A binder for this lytic transglycosylase domain-containing protein faced a surface of mixed chemistry. Methionine, leucine and valine side chains lay among arginines, acidic residues and a histidine, so covering the nonpolar patches also meant accommodating charged groups that are costly to remove from water.

Target sequence: MIDFTPLIQQCAPQVALATMQAVIRTESGFNPLAINVNGGNRLARQPNSPAEAISWAQWLIERGYSVDVGLMQINSANLRRLGLNAADAFEPCNNLKLGAAILTDNYRRTVKQGSRGDMALLRALSAYNTGDFERGMRNGYVHAVMRASRQTTSPANAIAPPLLGKRSASRTKPAHAVATPTPTTTTAAVSPHTAGSEIAGFNSISAF

Starting minibinder: SEEEAEEEAEEADAKFLELYRDFQEFLDEMEEEEERLRRTGRATEEAAEERERLIDERWAQLLKAYEEYQRAMEAAA

Co-folded model of the target and the binder:
Amino acid sequence: MIDFTPLIQQCAPQVALATMQAVIRTESGFNPLAINVNGGNRLARQPNSPAEAISWAQWLIERGYSVDVGLMQINSANLRRLGLNAADAFEPCNNLKLGAAILTDNYRRTVKQGSRGDMALLRALSAYNTGDFERGMRNGYVHAVMRASRQTTSPANAIAPPLLGKRSASRTKPAHAVATPTPTTTTAAVSPHTAGSEIAGFNSISAF
Amino acid sequence: SEEEAEEEAEEADAKFLELYRDFQEFLDEMEEEEERLRRTGRATEEAAEERERLIDERWAQLLKAYEEYQRAMEAAA
């Protein structure tokens, strides 16, 4: 098995290593070529090479399938919105950057709504799966990530909020009334599994 | 009042984190049991499957307790 620790630290330094590892384990089992088709169909097998993975994902996307690709299972709608192709997404560093950006944006948005510390992290994880700050707790996703986080052997690598200093931009300010009357995918949360409305400030993948 | 609603939301978050911390302590107990079984050569696949079931059940209990707390807070308002 390839050890992605150095690449995670290089490509996603804003997110705690343990958090990234837990999400990656939950999403793909550390398979950089993973493809999951949304909507009930399953591939008979997973691709065995980058070329095969890119070809299969491109073919599926062209036919209108919604697919999740790579280490952090980035959805094809996010790729389309950002003008990225399957090759971009299967490049491990790009995939990690995309997933970390989504998670960080989720964290930032829920903090703006008044969440703090660990609760903000849990809500950011919930939205990573569902686009909703609460639904991922009920559907078992947050539970799965937390279970995955305990597979590390180092107590220093506990899951933690994105690196925002000693205290995150916390609820020392009044909570923002940014919760719209719960429109689904546009409620300020971004999910790699559903179409996110936007990934603020993401434009750093040109090096790949 | 918006200020009261914000305080109630913070209190509900604190309650969830309390329950979550209890859940983490339960996970610690399960890991200690697993390690003890491994050290004594008594780790079995059946024991591991039962631990998984207990962990999932405890998470469901956490969510249920939180929902009951929220319902009780709504009724008291």
């Amino acid at each position: 098995m390839i050890d992605f620790t150095p690449l995670i630290q290089q490509c996603a330094p804003q997110v705690a290593l343990a958090t990234m590892q837990a999400v990656i384990r939950t999403e793909s089992g550390f398979n950089p070529l993973a493809i999951n088709v949304n909507g009930g169909n399953r591939l008979a097998r997973q691709p065995n090479s980058p070329a095969e993975a890119i070809s299969w994902a491109q073919w599926l996307i062209e036919r209108g399938y919604s697919v999740d690709v790579g280490l952090m299972q980035i959805n094809s709608a996010n790729l389309r919105r950002l003008g990225l192709n399957a090759a971009d997404a299967f490049e491990p560093c790009n995939n990690l950057k995309l997933g970390a950006a989504i998670l960080t944006d989720n964290y930032r948005r829920t903090v703006k709504q008044g969440s703090r510390g660990d609760m903000a992290l849990l809500r950011a994880l919930s939205a990573y799966n569902t686009g909703d700050f609460e639904r991922g707790m009920r559907n078992g996703y947050v539970h799965a990530v937390m279970r995955a986080s305990r597979q590390t052997t180092s107590p220093a690598n506990a899951i933690a909020p994105p690196l925002l200093g000693k205290r995150s931009a916390s609820r020392t300010k009044p909570a923002h009334a940014v919760a719209t009357p719960t429109p689904t995918t546009t409620t300020a949360a971004v999910s790699p599994h559903t179409a996110g409305s936007e990934i603020a400030g993401f434009n750093s993948i040109s090096a790949f | 009042s918006e200020e009261e609603a914000e305080e109630e939301a913070e209190e509900a978050d604190a309650k969830f984190l309390e329950l979550y911390r209890d859940f983490q302590e339960f996970l610690d107990e399960m890991e200690e049991e697993e390690e003890r079984l491994r050290r004594t050569g008594r780790a079995t696949e059946e024991a591991a499957e039962e631990r998984e079931r207990l962990i999932d059940e405890r998470w469901a209990q956490l969510l249920k307790a939180y929902e009951e707390y929220q319902r009780a807070m709504e009724a008291a308002a």

All structures and outcomes here were computed by prediction, and none came from an assay. Residues numbered up to 77 belong to the binder, and those above 100 to the target.

In the starting model, the binder's first helix laid F16, L17 and Y20 over the region around target M119 and L122, while D13 paired with R123, and D28 and E31 with R150. The second helix met H143 and R147. Each variant was built on, and compared with, the current lead, initially this starting design.

## Variant 1: Y66F

Y66F, in the second helix, lowered predicted affinity. Y66 had no consistent target contact, yet without its hydroxyl the binder could not be placed reliably. The contacts did not explain the loss.

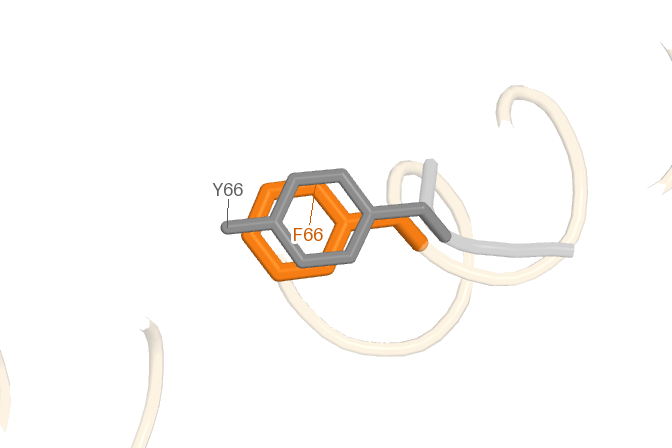
Y66F is shown with no target residue near enough to draw; close-ups use gray for the old side chain, orange for the new and blue for the target. The close-ups each come from a single predicted structure, whose polar contacts are dashed; the text counts only contacts that most of the models share.

## Variant 2: E10A and I55Y

E10A with I55Y scored below the current lead. E10 had made no stable contact, whereas I55 had rested against R147. The variant's binding mode was uncertain. A bulky ring may have fitted poorly at position 55, but neither mutation was tested alone.

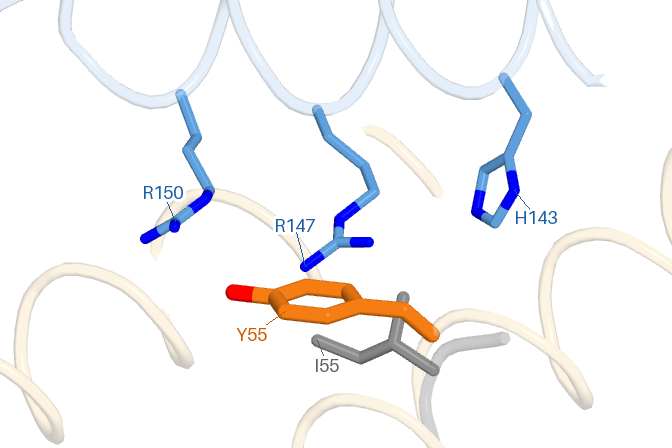
I55Y is shown with target H143, R147 and R150.

## Variant 3: D13T

Predicted affinity rose sharply with D13T, in the first helix. Aspartate had touched M119 and formed a salt bridge with R123, while threonine made no lasting contact. The binder shifted, bringing Y20 against D118, D28 against R150 and W59 against M137, and giving up the L17–M119 contact, E31–R150 salt bridge and D56–H143 hydrogen bond. The aspartate may have held the helices in a less favorable position. This variant became the current lead.

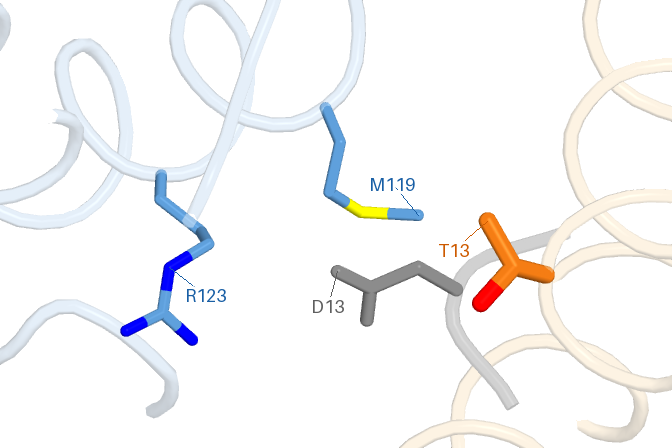
D13T is shown with target M119 and R123.

## Variant 4: M73R

M73R left predicted affinity about the same. Near the end of the second helix, methionine had no regular partner, and arginine only grazed G114, apparently too little to matter. The mutation was not kept.

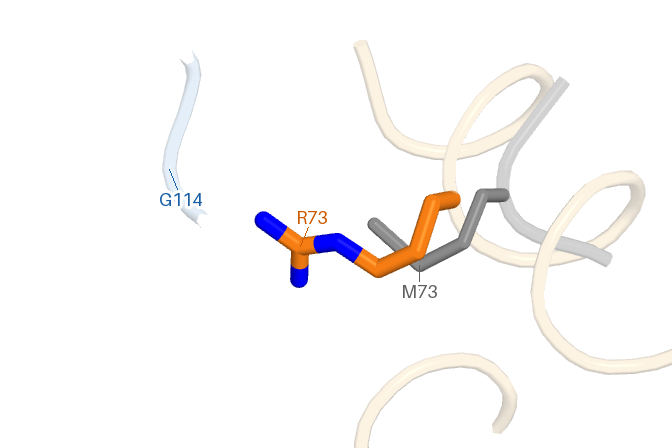
M73R is shown with target G114.

## Variant 5: E35F

E35F scored level with the current lead and was set aside. Neither side chain engaged the target from this first-helix position, and a new hydrogen bond elsewhere, between Q70 and R138, brought no evident benefit.

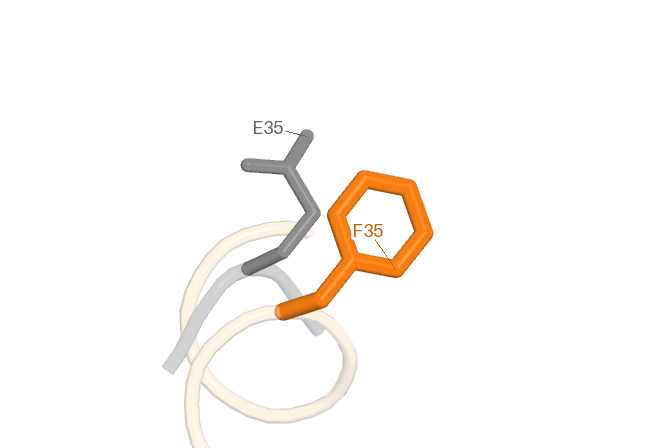
E35F is shown with no target residue close enough to draw.

## Variant 6: F23Y and Q70E

Together, F23Y and Q70E were expected to hurt binding greatly. Y23 preserved the ring's packing against H143 and M146 and added a hydrogen bond to H143. E70 gained a salt bridge with R123, but replaced glutamine's hydrogen bond to E134 with a close approach of two negative charges. That repulsion, or the cost of burying the Y23 hydroxyl, may have outweighed the gains, which included new hydrogen bonds from D56, Y66 and Y69.

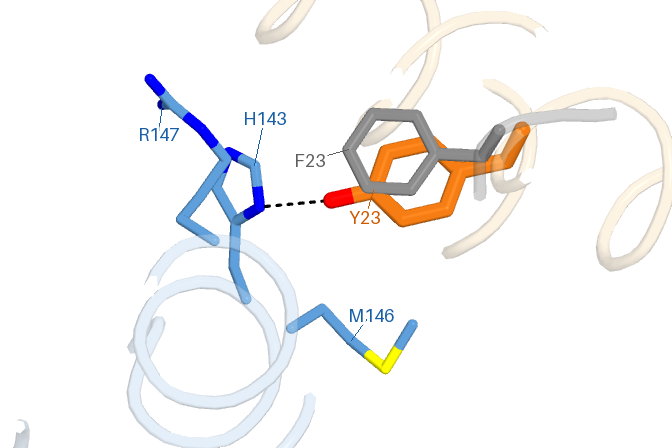
F23Y is shown with target H143, M146 and R147.

## Variant 7: Y20H and Q70N

With Y20H and Q70N, predicted affinity fell steeply. Y20 had spanned D118, L122 and M146, and Q70 had hydrogen-bonded to E134. The smaller replacements may have fallen short of these partners, though no dependable model of the complex emerged to show it.

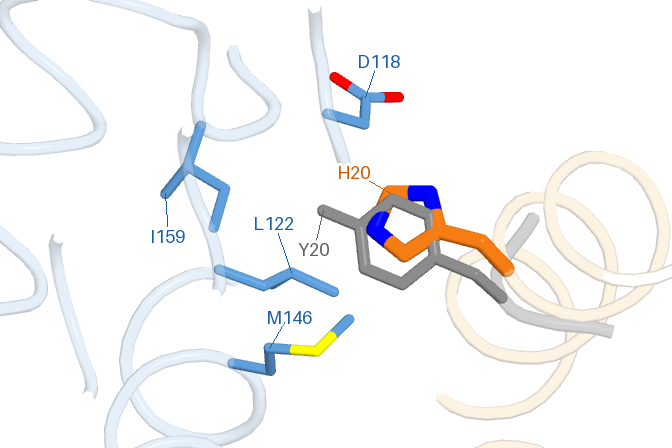
Y20H is shown with target D118, L122, M146 and I159.

## Variant 8: F16Y and E67Q

The combination of F16Y and E67Q scored far below the current lead, and its position on the target was unresolved. F16 had nestled among M119, L122 and M137, while E67 had only brushed R138. Forcing a hydroxyl into that nonpolar cluster was a plausible cause, although E67Q could have contributed.

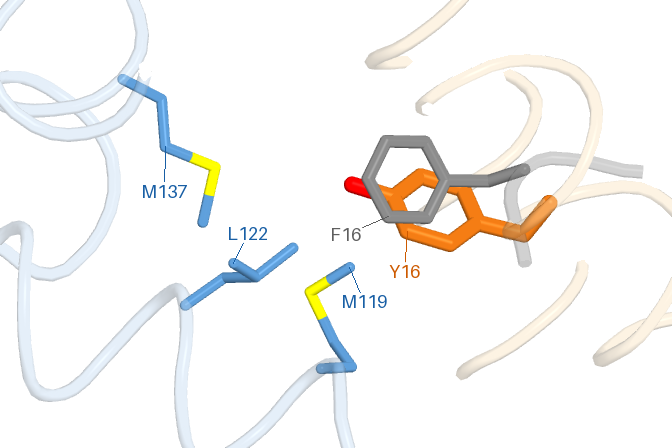
F16Y is shown with target M119, L122 and M137.

## Variant 9: Y69F

Y69F caused a large fall in predicted affinity. Both rings reached M119 from the second helix, and the only contact lost was the packing of D28 against R150. The result suggested that the hydroxyl mattered, but the contacts did not reveal why.

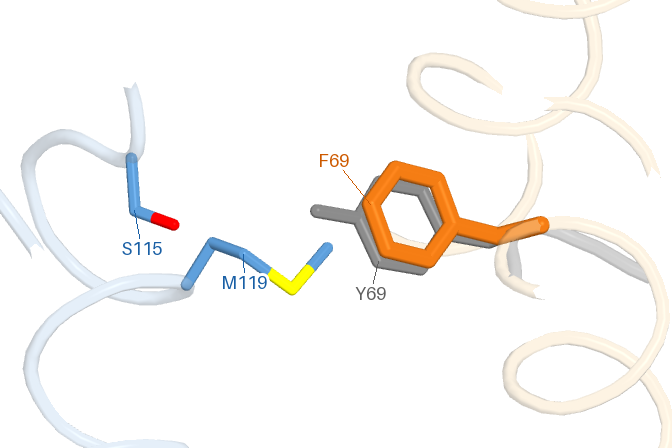
Y69F is shown with target S115 and M119.

## Variant 10: L17F and Y20K

Pairing L17F with Y20K was expected to hurt severely. L17 had lightly touched D118 and M119, beside the patch covered by Y20, and the variant had no convincing bound arrangement. Lysine probably replaced the broad ring poorly against L122 and M146, though the larger F17 may also have interfered.

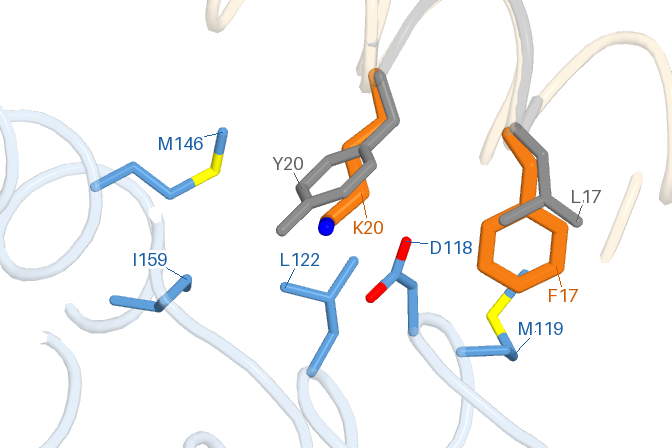
Y20K and L17F are overlaid on the earlier design's pose, with target D118, M119, L122, M146 and I159.

## Variant 11: Q24L

Predicted affinity dropped sharply with Q24L. Glutamine had lain against R150, whereas leucine met M146. W59 also gained contact with M146, but L27 lost it, and D28 lost both its packing and its salt bridge with R150. In this background, the new nonpolar contacts seemingly failed to repay a looser hold on that arginine.

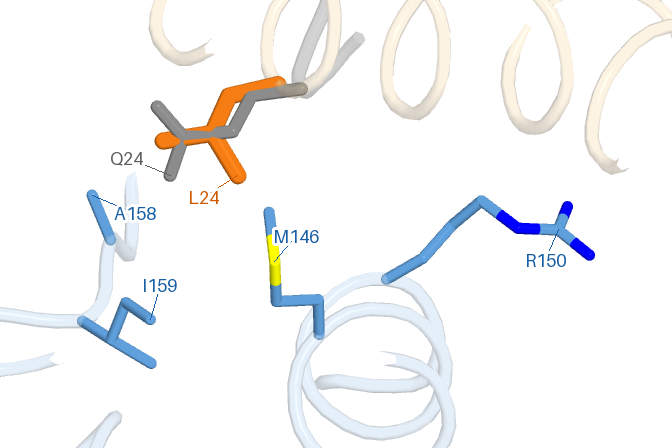
Q24L is shown with target M146, R150, A158 and I159.

## Variant 12: E32A and Y66F

E32A with Y66F scored above the current lead. Position 32 had no steady partner before or after. Y66, unlike in the starting design, now lay against M119, E134 and M137 and hydrogen-bonded to E134. Phenylalanine gave up that bond, kept the packing and also reached R123. Elsewhere, Q70 gained a hydrogen bond to R123, while the F23–H143 and D28–R150 packing contacts disappeared.

The changed surroundings might explain why a mutation that had been unfavorable earlier now suited the design, although E32A could also have played a part. Both mutations joined D13T in the current lead.

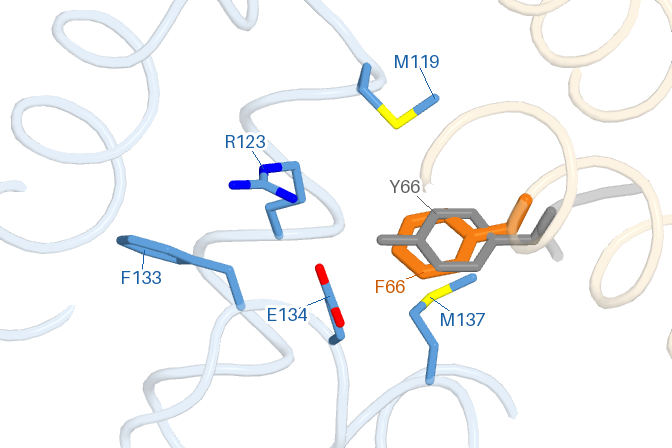
Y66F is shown with target M119, R123, F133, E134 and M137.

## Variant 13: E52Y

E52Y greatly lowered predicted affinity. Glutamate had formed a salt bridge from the second helix to R147, which neutral tyrosine could not reproduce, and the complex was no longer modelled with confidence. The arginine probably needed an acidic partner nearby.

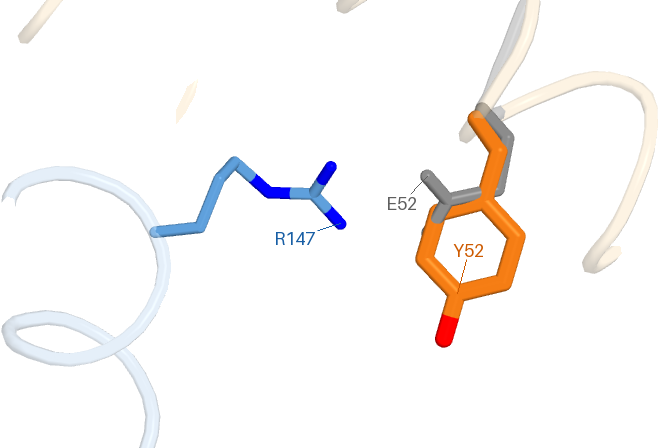
E52Y is overlaid on the earlier design's pose, with target R147.

## Variant 14: Y20F and D56N

The variant carrying Y20F and D56N scored far below the current lead and could not be docked reliably. One mutation removed the hydroxyl from the ring covering D118, L122 and M146, and the other neutralized an aspartate at the edge of H143. Either small chemical change could have been responsible.

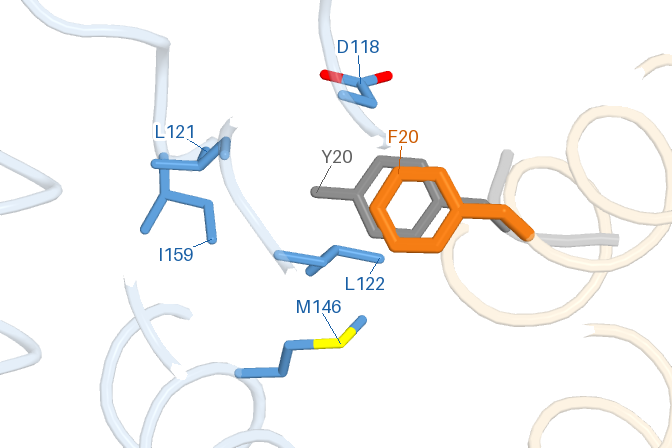
Y20F is shown with target D118, L121, L122, M146 and I159.

## Variant 15: I55E and Q70V

I55E and Q70V together raised predicted affinity greatly. Isoleucine had simply leaned on R147, but glutamate formed salt bridges with both R147 and R150, and packed against and hydrogen-bonded to H143. V70 stayed against E134 without glutamine's hydrogen bonds to it and to R123. The F16–M137 and F23–H143 contacts returned, while the D28–R150 and E52–R147 salt bridges were lost.

One well-placed carboxylate thus appeared to take over the work of two, although its contribution could not be separated from that of V70. Both mutations were carried forward.

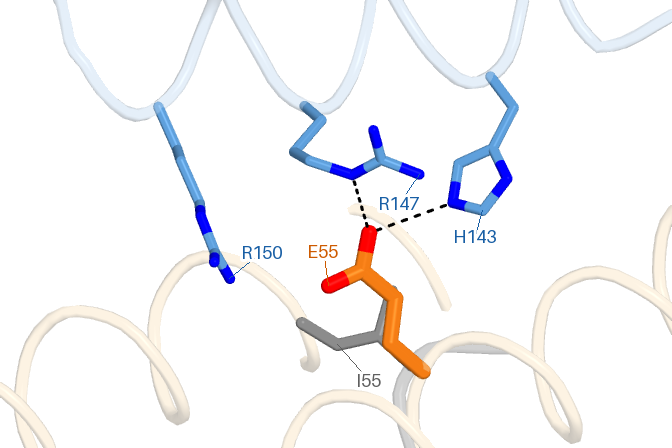
I55E is shown with target H143, R147 and R150.

## Variant 16: Q24L and T40S

Q24L with T40S made little difference to predicted affinity, and neither was kept. Q24 had only skimmed M146 and A158, whereas leucine packed against M146 and R150. Position 40 had no regular contact. W59 traded V142 for M146, L62 also reached M146, and D28 regained its salt bridge. Leucine may have been tolerated this time because R150 remained engaged.

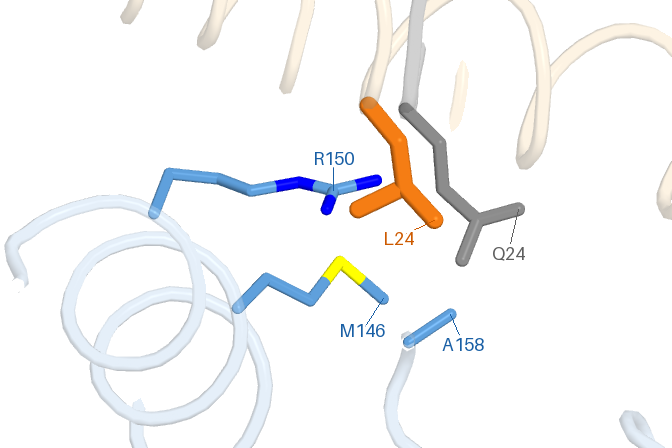
Q24L is shown with target M146, R150 and A158.

## Variant 17: Y20S and F66M

Y20S combined with F66M was expected to hurt badly, and left the binder's placement in doubt. Serine was probably too small to cover D118, L122 and M146, and flexible methionine may have lacked the ring's fit against M119, E134 and M137. Their separate costs were unknown.

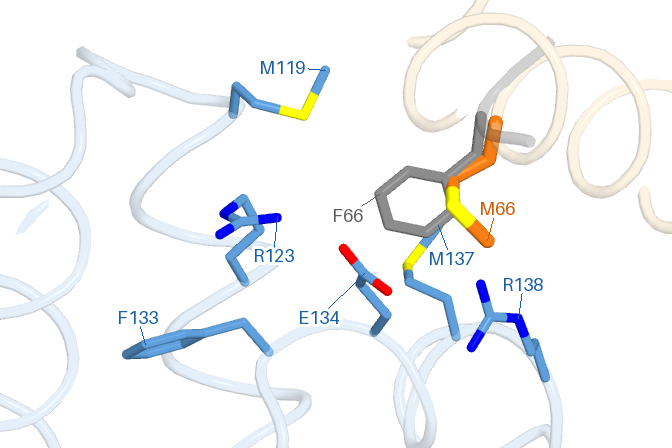
F66M is overlaid on the earlier design's pose, with target M119, R123, F133, E134, M137 and R138.

## The resulting interface

The best design was variant 15, which carried D13T, E32A, I55E, Y66F and Q70V. Its interface was modelled with confidence, and its predicted affinity stood far above that of the start.

Final sequence: SEEEAEEEAEEATAKFLELYRDFQEFLDEMEAEEERLRRTGRATEEAAEERERLEDERWAQLLKAFEEYVRAMEAAA

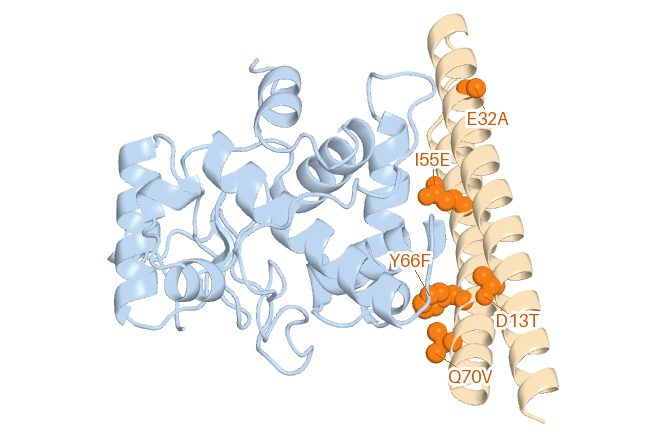
The final complex is shown with the target in pale blue, the binder in pale orange and side chains that differ from the start as orange spheres.

The predictions favored an aromatic core over the target's nonpolar residues: F16 against M119, L122 and M137, Y20 across D118, L122 and M146, F23 and W59 around H143, and F66 and Y69 on M119. L27 and L63 extended this packing. At the charged margin, they favored an acidic partner for R147, best supplied by a glutamate at 55 that also reached H143 and R150, while E67 paired with R138. Neutral side chains suited position 13 and, less certainly, position 70 beside E134.

The predictions disfavored removing the Y69 hydroxyl or replacing the acid paired with R147 by a ring. Every replacement of Y20, a hydroxyl added at 16 or 23, and an acid at 70 also fared poorly, though each was tested only alongside another mutation. Overall, they favored close-fitting rings on the nonpolar patches and a carboxylate between R147 and R150 over simply adding polar bonds.